Student: The target is a bacterial MPN domain-containing protein, and the binder is a helical miniprotein of 63 residues.

Target: MAEMRFLDREHFRVMLLNTKNQVLRIETVSIGTLSSSQVHPRELFKFAVKNSAAAIILVHNHPSGEPTPSREDIDITGRLADAGKIMGIEVLDHIIIGDGKFVSFKEKGLL

Starting binder: DDELEERVKENQPIYEELAKESKSISEILNKVFEYAKKNSLSIGEIMFYMMAMGAAFYFAKKQ

Here is the predicted structure of the unmutated complex.
Amino acid sequence: MAEMRFLDREHFRVMLLNTKNQVLRIETVSIGTLSSSQVHPRELFKFAVKNSAAAIILVHNHPSGEPTPSREDIDITGRLADAGKIMGIEVLDHIIIGDGKFVSFKEKGLL
Amino acid sequence: DDELEERVKENQPIYEELAKESKSISEILNKVFEYAKKNSLSIGEIMFYMMAMGAAFYFAKKQ
Repeated sequence: MAEMRFLDREHFRVMLLNTKNQVLRIETVSIGTLSSSQVHPRELFKFAVKNSAAAIILVHNHPSGEPTPSREDIDITGRLADAGKIMGIEVLDHIIIGDGKFVSFKEKGLL
Repeated sequence: DDELEERVKENQPIYEELAKESKSISEILNKVFEYAKKNSLSIGEIMFYMMAMGAAFYFAKKQ
């Protein structure tokens, strides 16, 4: 078992939703520095399709406490949103959580 | 994680009510931080509630 208390790394999670906004599943997609090589649209949407998701919400934390999106955060979010448009599974938002602060990609016009 | 997922599912009517009252995604997500401070929630718990409250907000906005 890995260490019991570690959110000293980035945890990337997805919530799968049906058309009635009912939660189907919540899953940790990756742990560690977020990158396109660790979060792949094929694997995420394979999971989303398998669970019959109509929409997803993404969240991850920044251990630094600063929720400002990195270039990598923006790049992967764009790739996931593009794949979602093709698959018919809407990416509703991506929320980055810092220390008492957050960023909503949708609110910032990044999604 | 299964326990948090179930708690989120059980509390969805509450999230939906709060979403109807909120005018922005920032307003509803700030309620998560207020709740977290009062209840000493972990970052993992905050992540779950942020997703739930965000989902409720966007669903209410589509109505």

Where do they meet?

Tutor: Mostly on the target's strands, which present hydrophobic residues such as Met15, Ile57, Ile95, Ile97 and Phe102 alongside Arg13, and on neighbouring loops. All structures and binding outcomes here are computed, not measured. We compare each design with the reference, the best so far, beginning with the starting binder.

Student: Binder Glu5 touches target Arg25 and Ile26, hydrogen bonding to the latter's backbone, and binder Ile46 touches target Ile97. Does E5L/I46L improve predicted binding?

Tutor: No, it declines. Leu46 keeps its contact, and Leu5 meets target Val23 and Ile26 but cannot make the hydrogen bond, which may contribute.

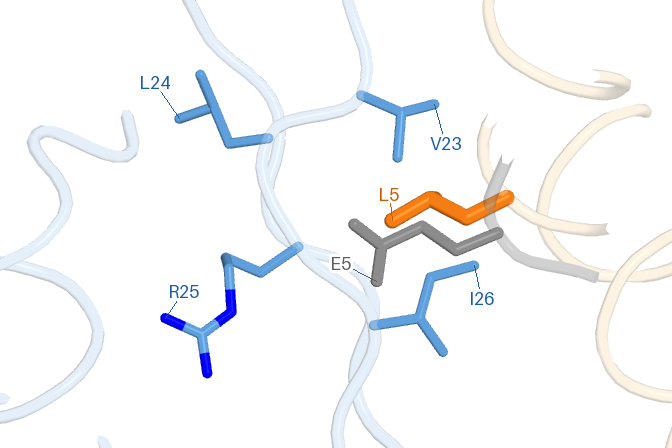
E5L near target Val23, Arg25 and Ile26, with the old side chain gray, the new one orange and target residues blue. Only one of the repeated predictions is pictured each time, with dashes for its possible hydrogen bonds; the discussion ignores those that don't recur across predictions.

Student: Binder Met51 lies against target Arg13, Val14, Met15, Ile57 and Val59, and binder Ala55 against target Leu17. Weaker or stronger with M51S/A55F?

Tutor: Far weaker in prediction, with no reliable placement of the binder. Serine may leave a hydrophobic patch uncovered, while phenylalanine may crowd its neighbours.

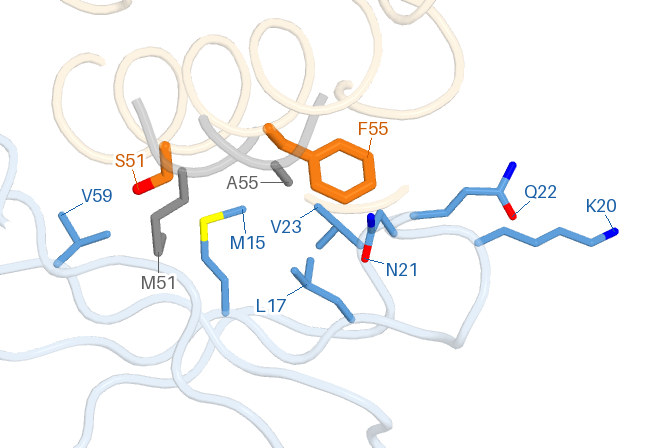
M51S/A55F near target Met15, Leu17 and Val59.

Student: Binder Leu29 contacts target Ile95 and Phe102, while Gly54 grazes target Ile57. Which way does L29K/G54A shift affinity?

Tutor: Downward, as modelled. Lys29 keeps only Phe102, and Ala54 just brushes Ile57 and Ile95. A charge probably suits this greasy surface poorly.

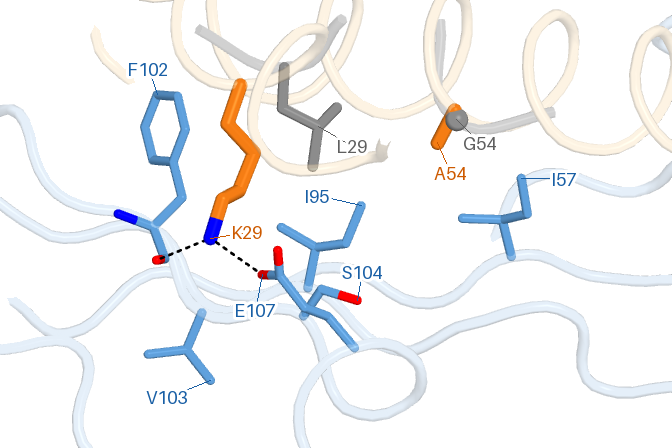
L29K/G54A near target Ile57, Ile95 and Phe102.

Student: Binder Phe59 rests on target Lys20 and Asn21, and Lys62 forms a salt bridge with target Glu90. Is F59V/K62I an improvement?

Tutor: No, predicted binding falls. Val59 reaches only Asn21, and Ile62 gives up the salt bridge. Either loss could matter.

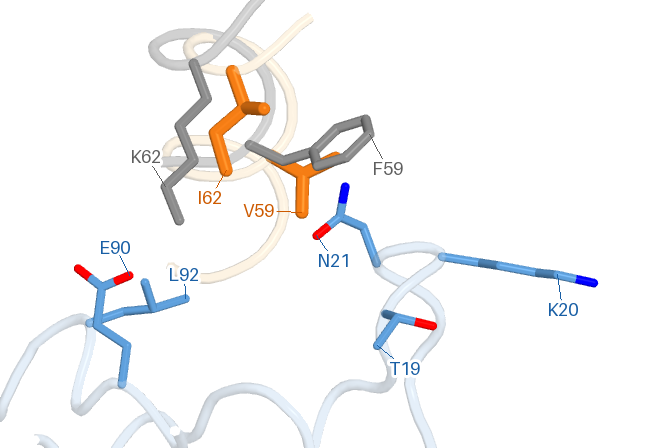
F59V/K62I near target Lys20, Asn21 and Glu90.

Student: Binder Phe33 covers target Ile97, Gly100, Lys101 and Phe102. Is F33M/K62R, which also replaces Glu90's partner, weaker or stronger?

Tutor: Neither, by prediction, so the reference stays. Met33 keeps Gly100 and Lys101, and Arg62 preserves the salt bridge. Binder Met50 picks up target Ile95 and Phe102, perhaps compensating for the lost ring.

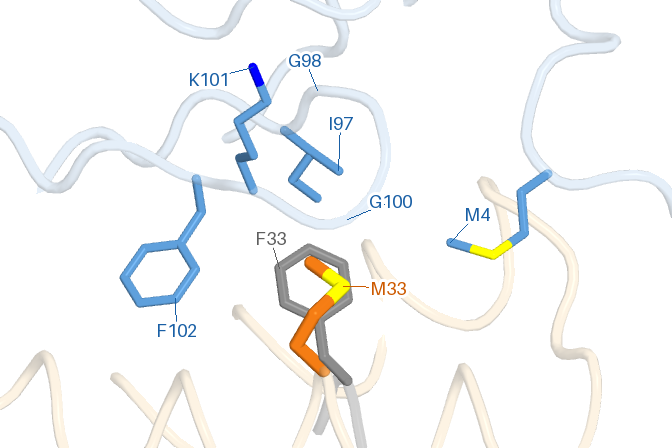
F33M near target Ile97, Gly100, Lys101 and Phe102.

Student: Binder Ile43 touches target Leu7 and Ile97, and Phe48 touches target Arg13 and Ile26. Where does I43M/F48Y move affinity?

Tutor: Upward, in the prediction, making this the new reference. Both retain their contacts, and Met43 adds target Asn61 and a backbone-to-backbone hydrogen bond with target Arg5, although binder Glu5 and Gly44 lose hydrogen bonds. Methionine's reach may help, but we cannot separate the two replacements.

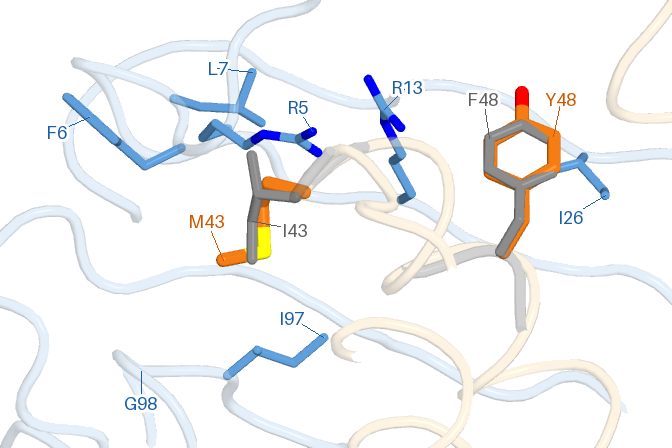
I43M/F48Y near target Arg5, Leu7, Arg13, Ile26 and Ile97.

Student: Binder Ala55 sits against target Leu17, and Phe59 against target Lys20 and Asn21. Does A55I/F59Y bind better?

Tutor: No, predicted binding declines sharply. Ile55 meets target Met15 and Ile57 instead, and Tyr59 only skims its partners. Extra bulk at 55 may push the helix away.

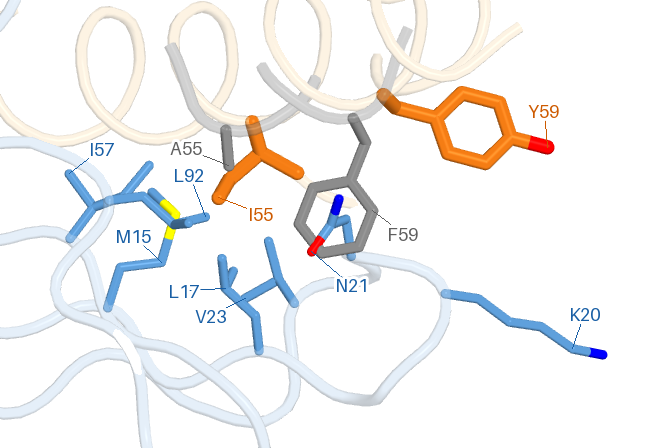
A55I/F59Y near target Met15, Leu17, Lys20, Asn21 and Ile57.

Student: Binder Ile28 has no consistent target contact, while Met51 spans the patch around target Met15. Weaker or stronger with I28L/M51A?

Tutor: Weaker, as computed. Leu28 also stays clear of the target, and Ala51 retains only Met15. The missing hydrophobic reach is the likelier cause.

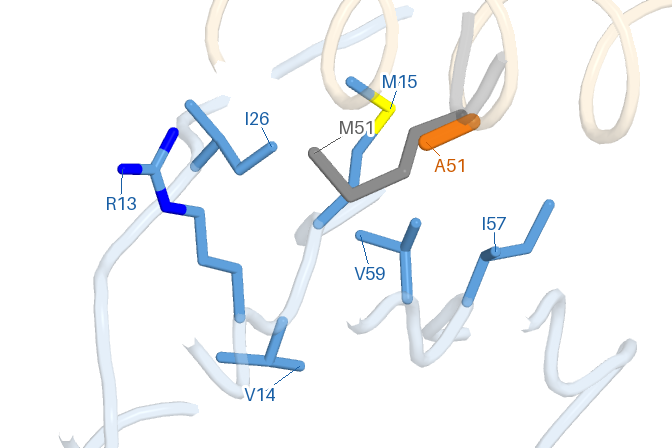
M51A near target Arg13, Met15, Ile57 and Val59.

Student: Binder Ile46 touches target Ile97, and Tyr48 lies on target Arg13 and Ile26. What does I46L/Y48L do to affinity?

Tutor: It is predicted to drop. Leu46 keeps Ile97, but Leu48 loses Arg13. An aromatic face may suit arginine's flat, charged end better, though I46L could share the blame.

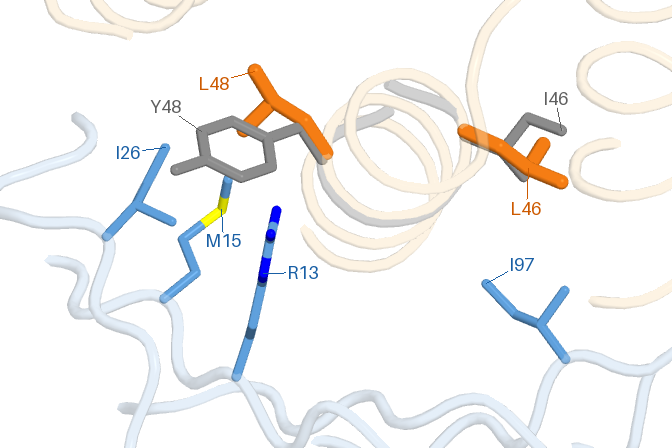
I46L/Y48L near target Arg13, Ile26 and Ile97.

Student: Binder Gln12 hydrogen bonds to target Asn21's backbone, and Met47 contacts target His11, Arg13, Val59, His60 and Ile97. Does Q12R/M47V improve binding?

Tutor: No, modelled binding falls steeply. Arg12 trades the hydrogen bond for contact with target Gln22, and Val47 retains only Ile97. Valine seems too short for this pocket.

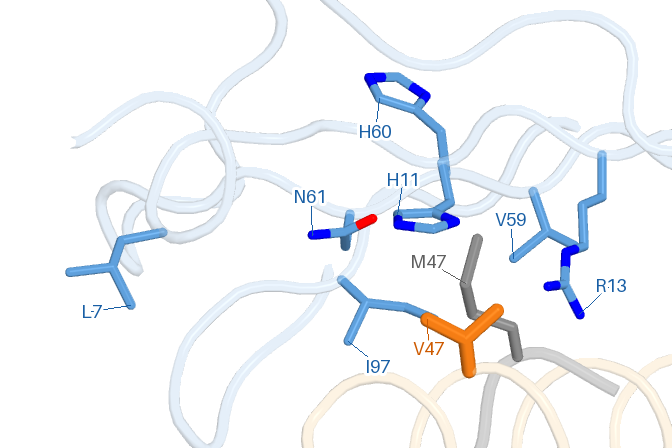
M47V near target His11, Arg13, Val59, His60 and Ile97.

Student: Binder Leu29 lies on target Ile95 and Phe102, and Met50 on target Ile97. Is L29A/M50L weaker or stronger?

Tutor: Much weaker, by prediction. Leu50 keeps Ile97, but Ala29 loses Ile95, and nearby binder Asn30 leaves Phe102. Shrinking 29 plausibly loosens the packing here.

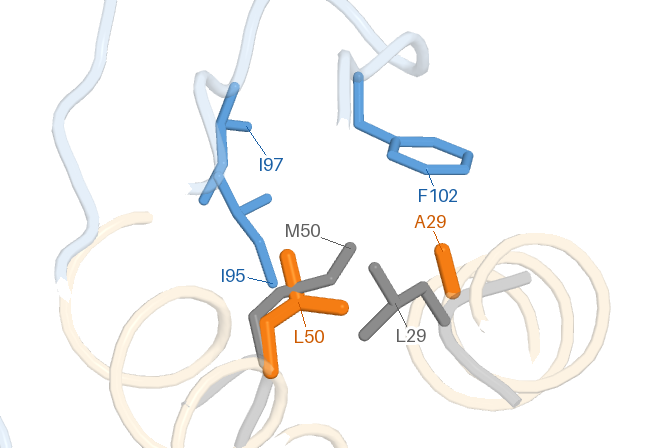
L29A/M50L near target Ile95, Ile97 and Phe102.

Student: Binder Ser26 touches target Phe102 and hydrogen bonds to Glu107. Binder Tyr58 touches target Leu92, Asp93 and Lys106, hydrogen bonding to Asp93. Which direction for S26N/Y58L?

Tutor: Neither; predicted affinity is about unchanged, and the reference stands. Asn26 touches both partners, while Leu58 keeps only Leu92. Both hydrogen bonds disappear, so they may add little, or binder Met50's added contacts with target Ile95 and Phe102 may compensate.

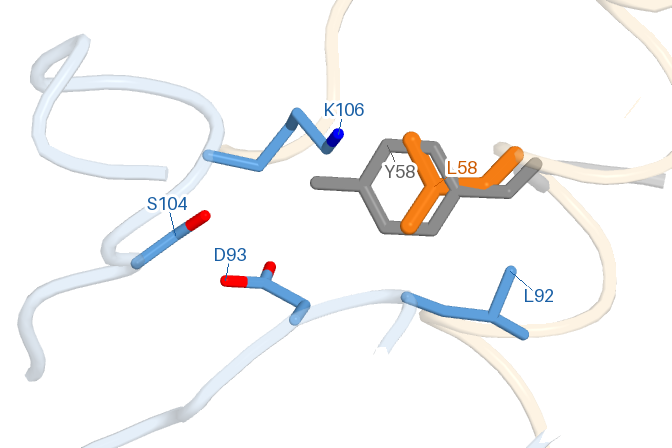
Y58L near target Leu92, Asp93 and Lys106.

Student: Binder Tyr48 and Met51 both contact target Arg13, with Met51 also covering the Met15 patch. Does Y48R/M51A improve on the reference?

Tutor: No, predicted binding declines greatly. Ala51 again keeps only Met15, and Arg48 puts a positive charge beside Arg13. Repulsion probably compounds the lost packing.

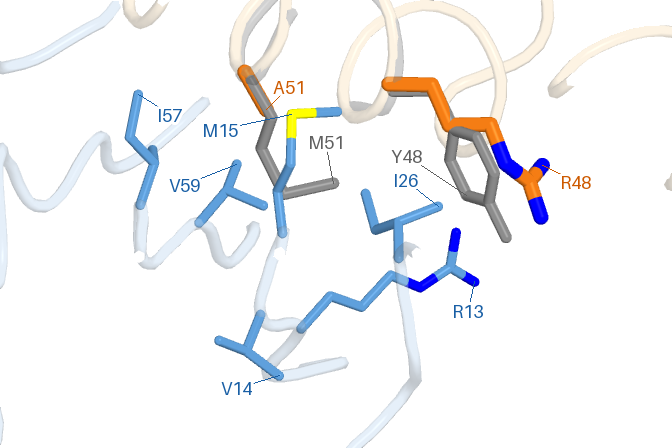
Y48R/M51A near target Arg13, Met15, Ile26 and Val59.

Student: Binder Ser40, in a loop, grazes target Arg5, and Gly54 grazes target Ile57. Weaker or stronger with S40F/G54I?

Tutor: Far weaker, as modelled. Phe40 still hardly meets Arg5, while Ile54 gains packing against target Ile57 and Ile95. These contacts don't explain the drop, though crowding at 54 is possible.

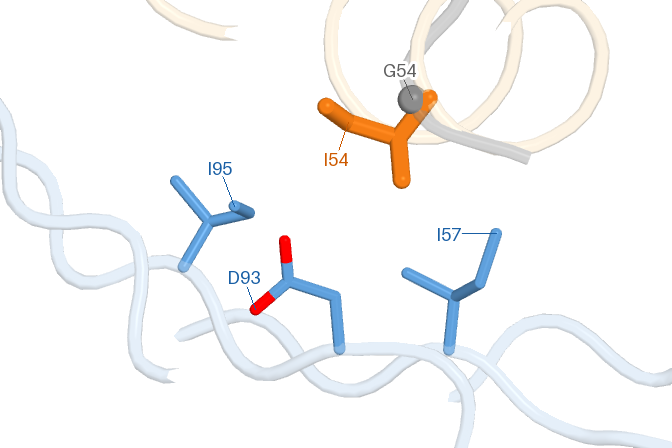
G54I near target Ile57, Asp93 and Ile95.

Student: Binder Met47 fills the pocket by target His11 and Arg13, and Phe59 rests on target Lys20 and Asn21. How does M47Q/F59Y shift affinity?

Tutor: Upward, by prediction, so this becomes the reference. Gln47 hydrogen bonds to target Arg13, Asn61 and the His11 backbone while still touching Val59 and Ile97. Tyr59 keeps both contacts. Glutamine plausibly combines methionine's reach with a tip suited to a partly polar pocket, though its effect isn't isolated. The result also casts suspicion on Ile55 in the earlier A55I/F59Y design.

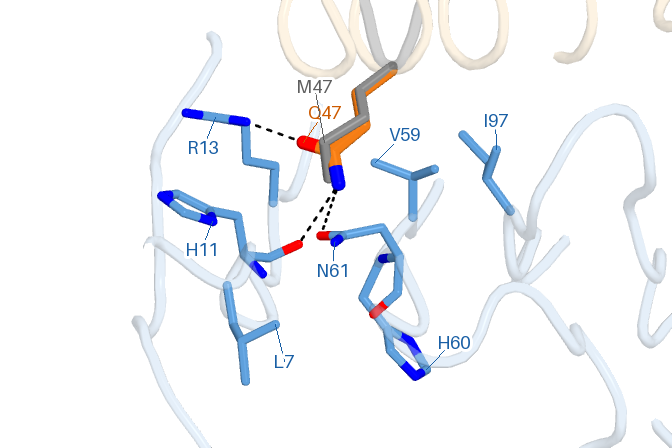
M47Q near target His11, Arg13, Val59, Asn61 and Ile97.

Student: Binder Gln12 now only brushes target Asn21 and Val23, and Ala55 touches target Leu17. Is binding improved with Q12N/A55K?

Tutor: No, it is predicted to be far poorer, and no dependable complex emerges. A long, charged lysine in alanine's snug hydrophobic spot is the likelier problem.

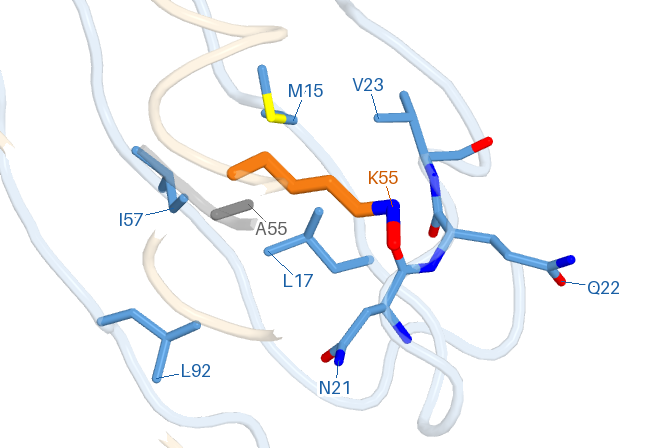
A55K near target Met15, Leu17 and Ile57.

Student: Binder Glu5 again touches target Arg25 and hydrogen bonds to Ile26's backbone, and Ala55 still meets Leu17. Weaker or stronger with E5D/A55L?

Tutor: Much weaker, as computed. The shorter Asp5 makes no lasting contact, Leu55 meets target Ile57 and Ile95, and the binder shifts position. Even a hydrophobic residue seems unwelcome at 55 if it is large.

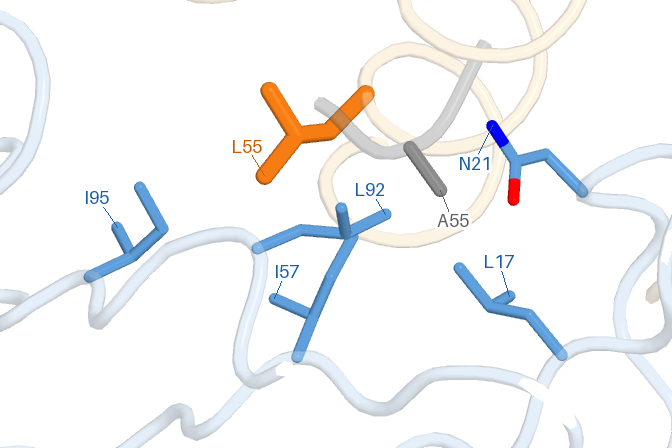
A55L near target Leu17, Ile57 and Ile95.

Student: Binder Leu29 contacts target Ile95 and Phe102, and Tyr48 contacts target Arg13 and Ile26. Which way does affinity go with L29P/Y48N?

Tutor: Sharply downward, in prediction. Pro29 loses Ile95 and may distort its helix. Asn48 hydrogen bonds to Arg13 but loses Ile26, so the new bond apparently cannot offset the damage.

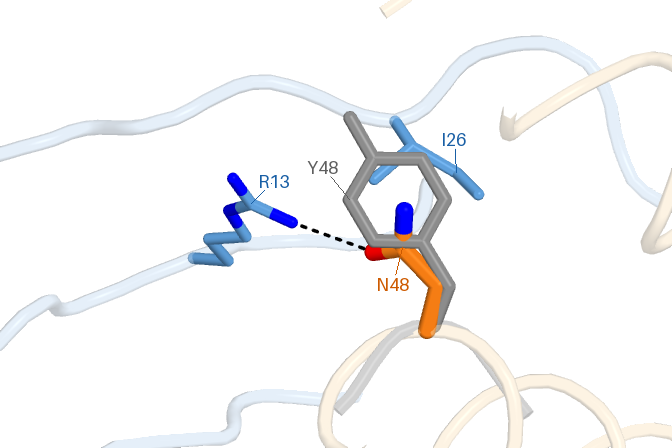
Y48N near target Arg13 and Ile26.

Student: Binder Glu5 lies by target Arg25 and Ile26, and Lys62 pairs with target Glu90. Does E5K/K62P improve binding?

Tutor: No, predicted binding declines markedly. Lys5 touches only Ile26 and may be repelled by Arg25, while Pro62 loses the salt bridge and may disturb the helix end.

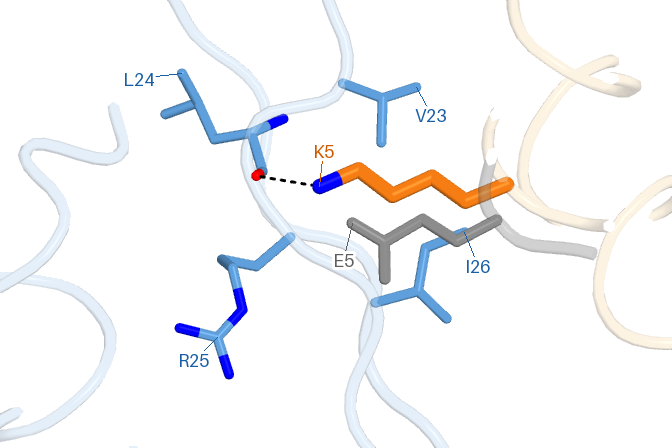
E5K near target Val23, Arg25 and Ile26.

Student: Which design is best overall?

Tutor: The one carrying I43M/M47Q/F48Y/F59Y. It is predicted to bind better than the starting binder, with a confidently modelled interface.

Its sequence: DDELEERVKENQPIYEELAKESKSISEILNKVFEYAKKNSLSMGEIQYYMMAMGAAFYYAKKQ

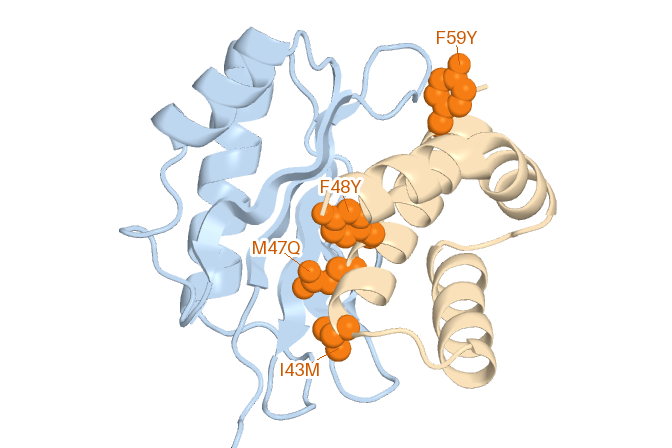
The final complex, with the target pale blue, the binder pale orange and side chains that differ from the start as orange spheres.

Student: So what does this target want from a binder?

Tutor: Replacements came in pairs, so single-position lessons are inferences. The predictions favor a hydrophobic centre, with binder Met51 over target Met15, Ile57 and Val59, and binder Leu29 over target Ile95 and Phe102. Around target Arg13 and Asn61, they favor an aromatic ring at binder position 48, a long side chain such as glutamine at 47, and methionine at 43.

At the binder's edges, they favor glutamate at 5, an aromatic at 59 and a positive charge at 62 facing target Glu90. Positions 26, 33 and 58 look more tolerant. They disfavor enlarging binder Gly54 or Ala55, shortening the side chains at 29, 47 or 51, placing positive charges beside target Arg13 or Arg25, and putting proline in the helices.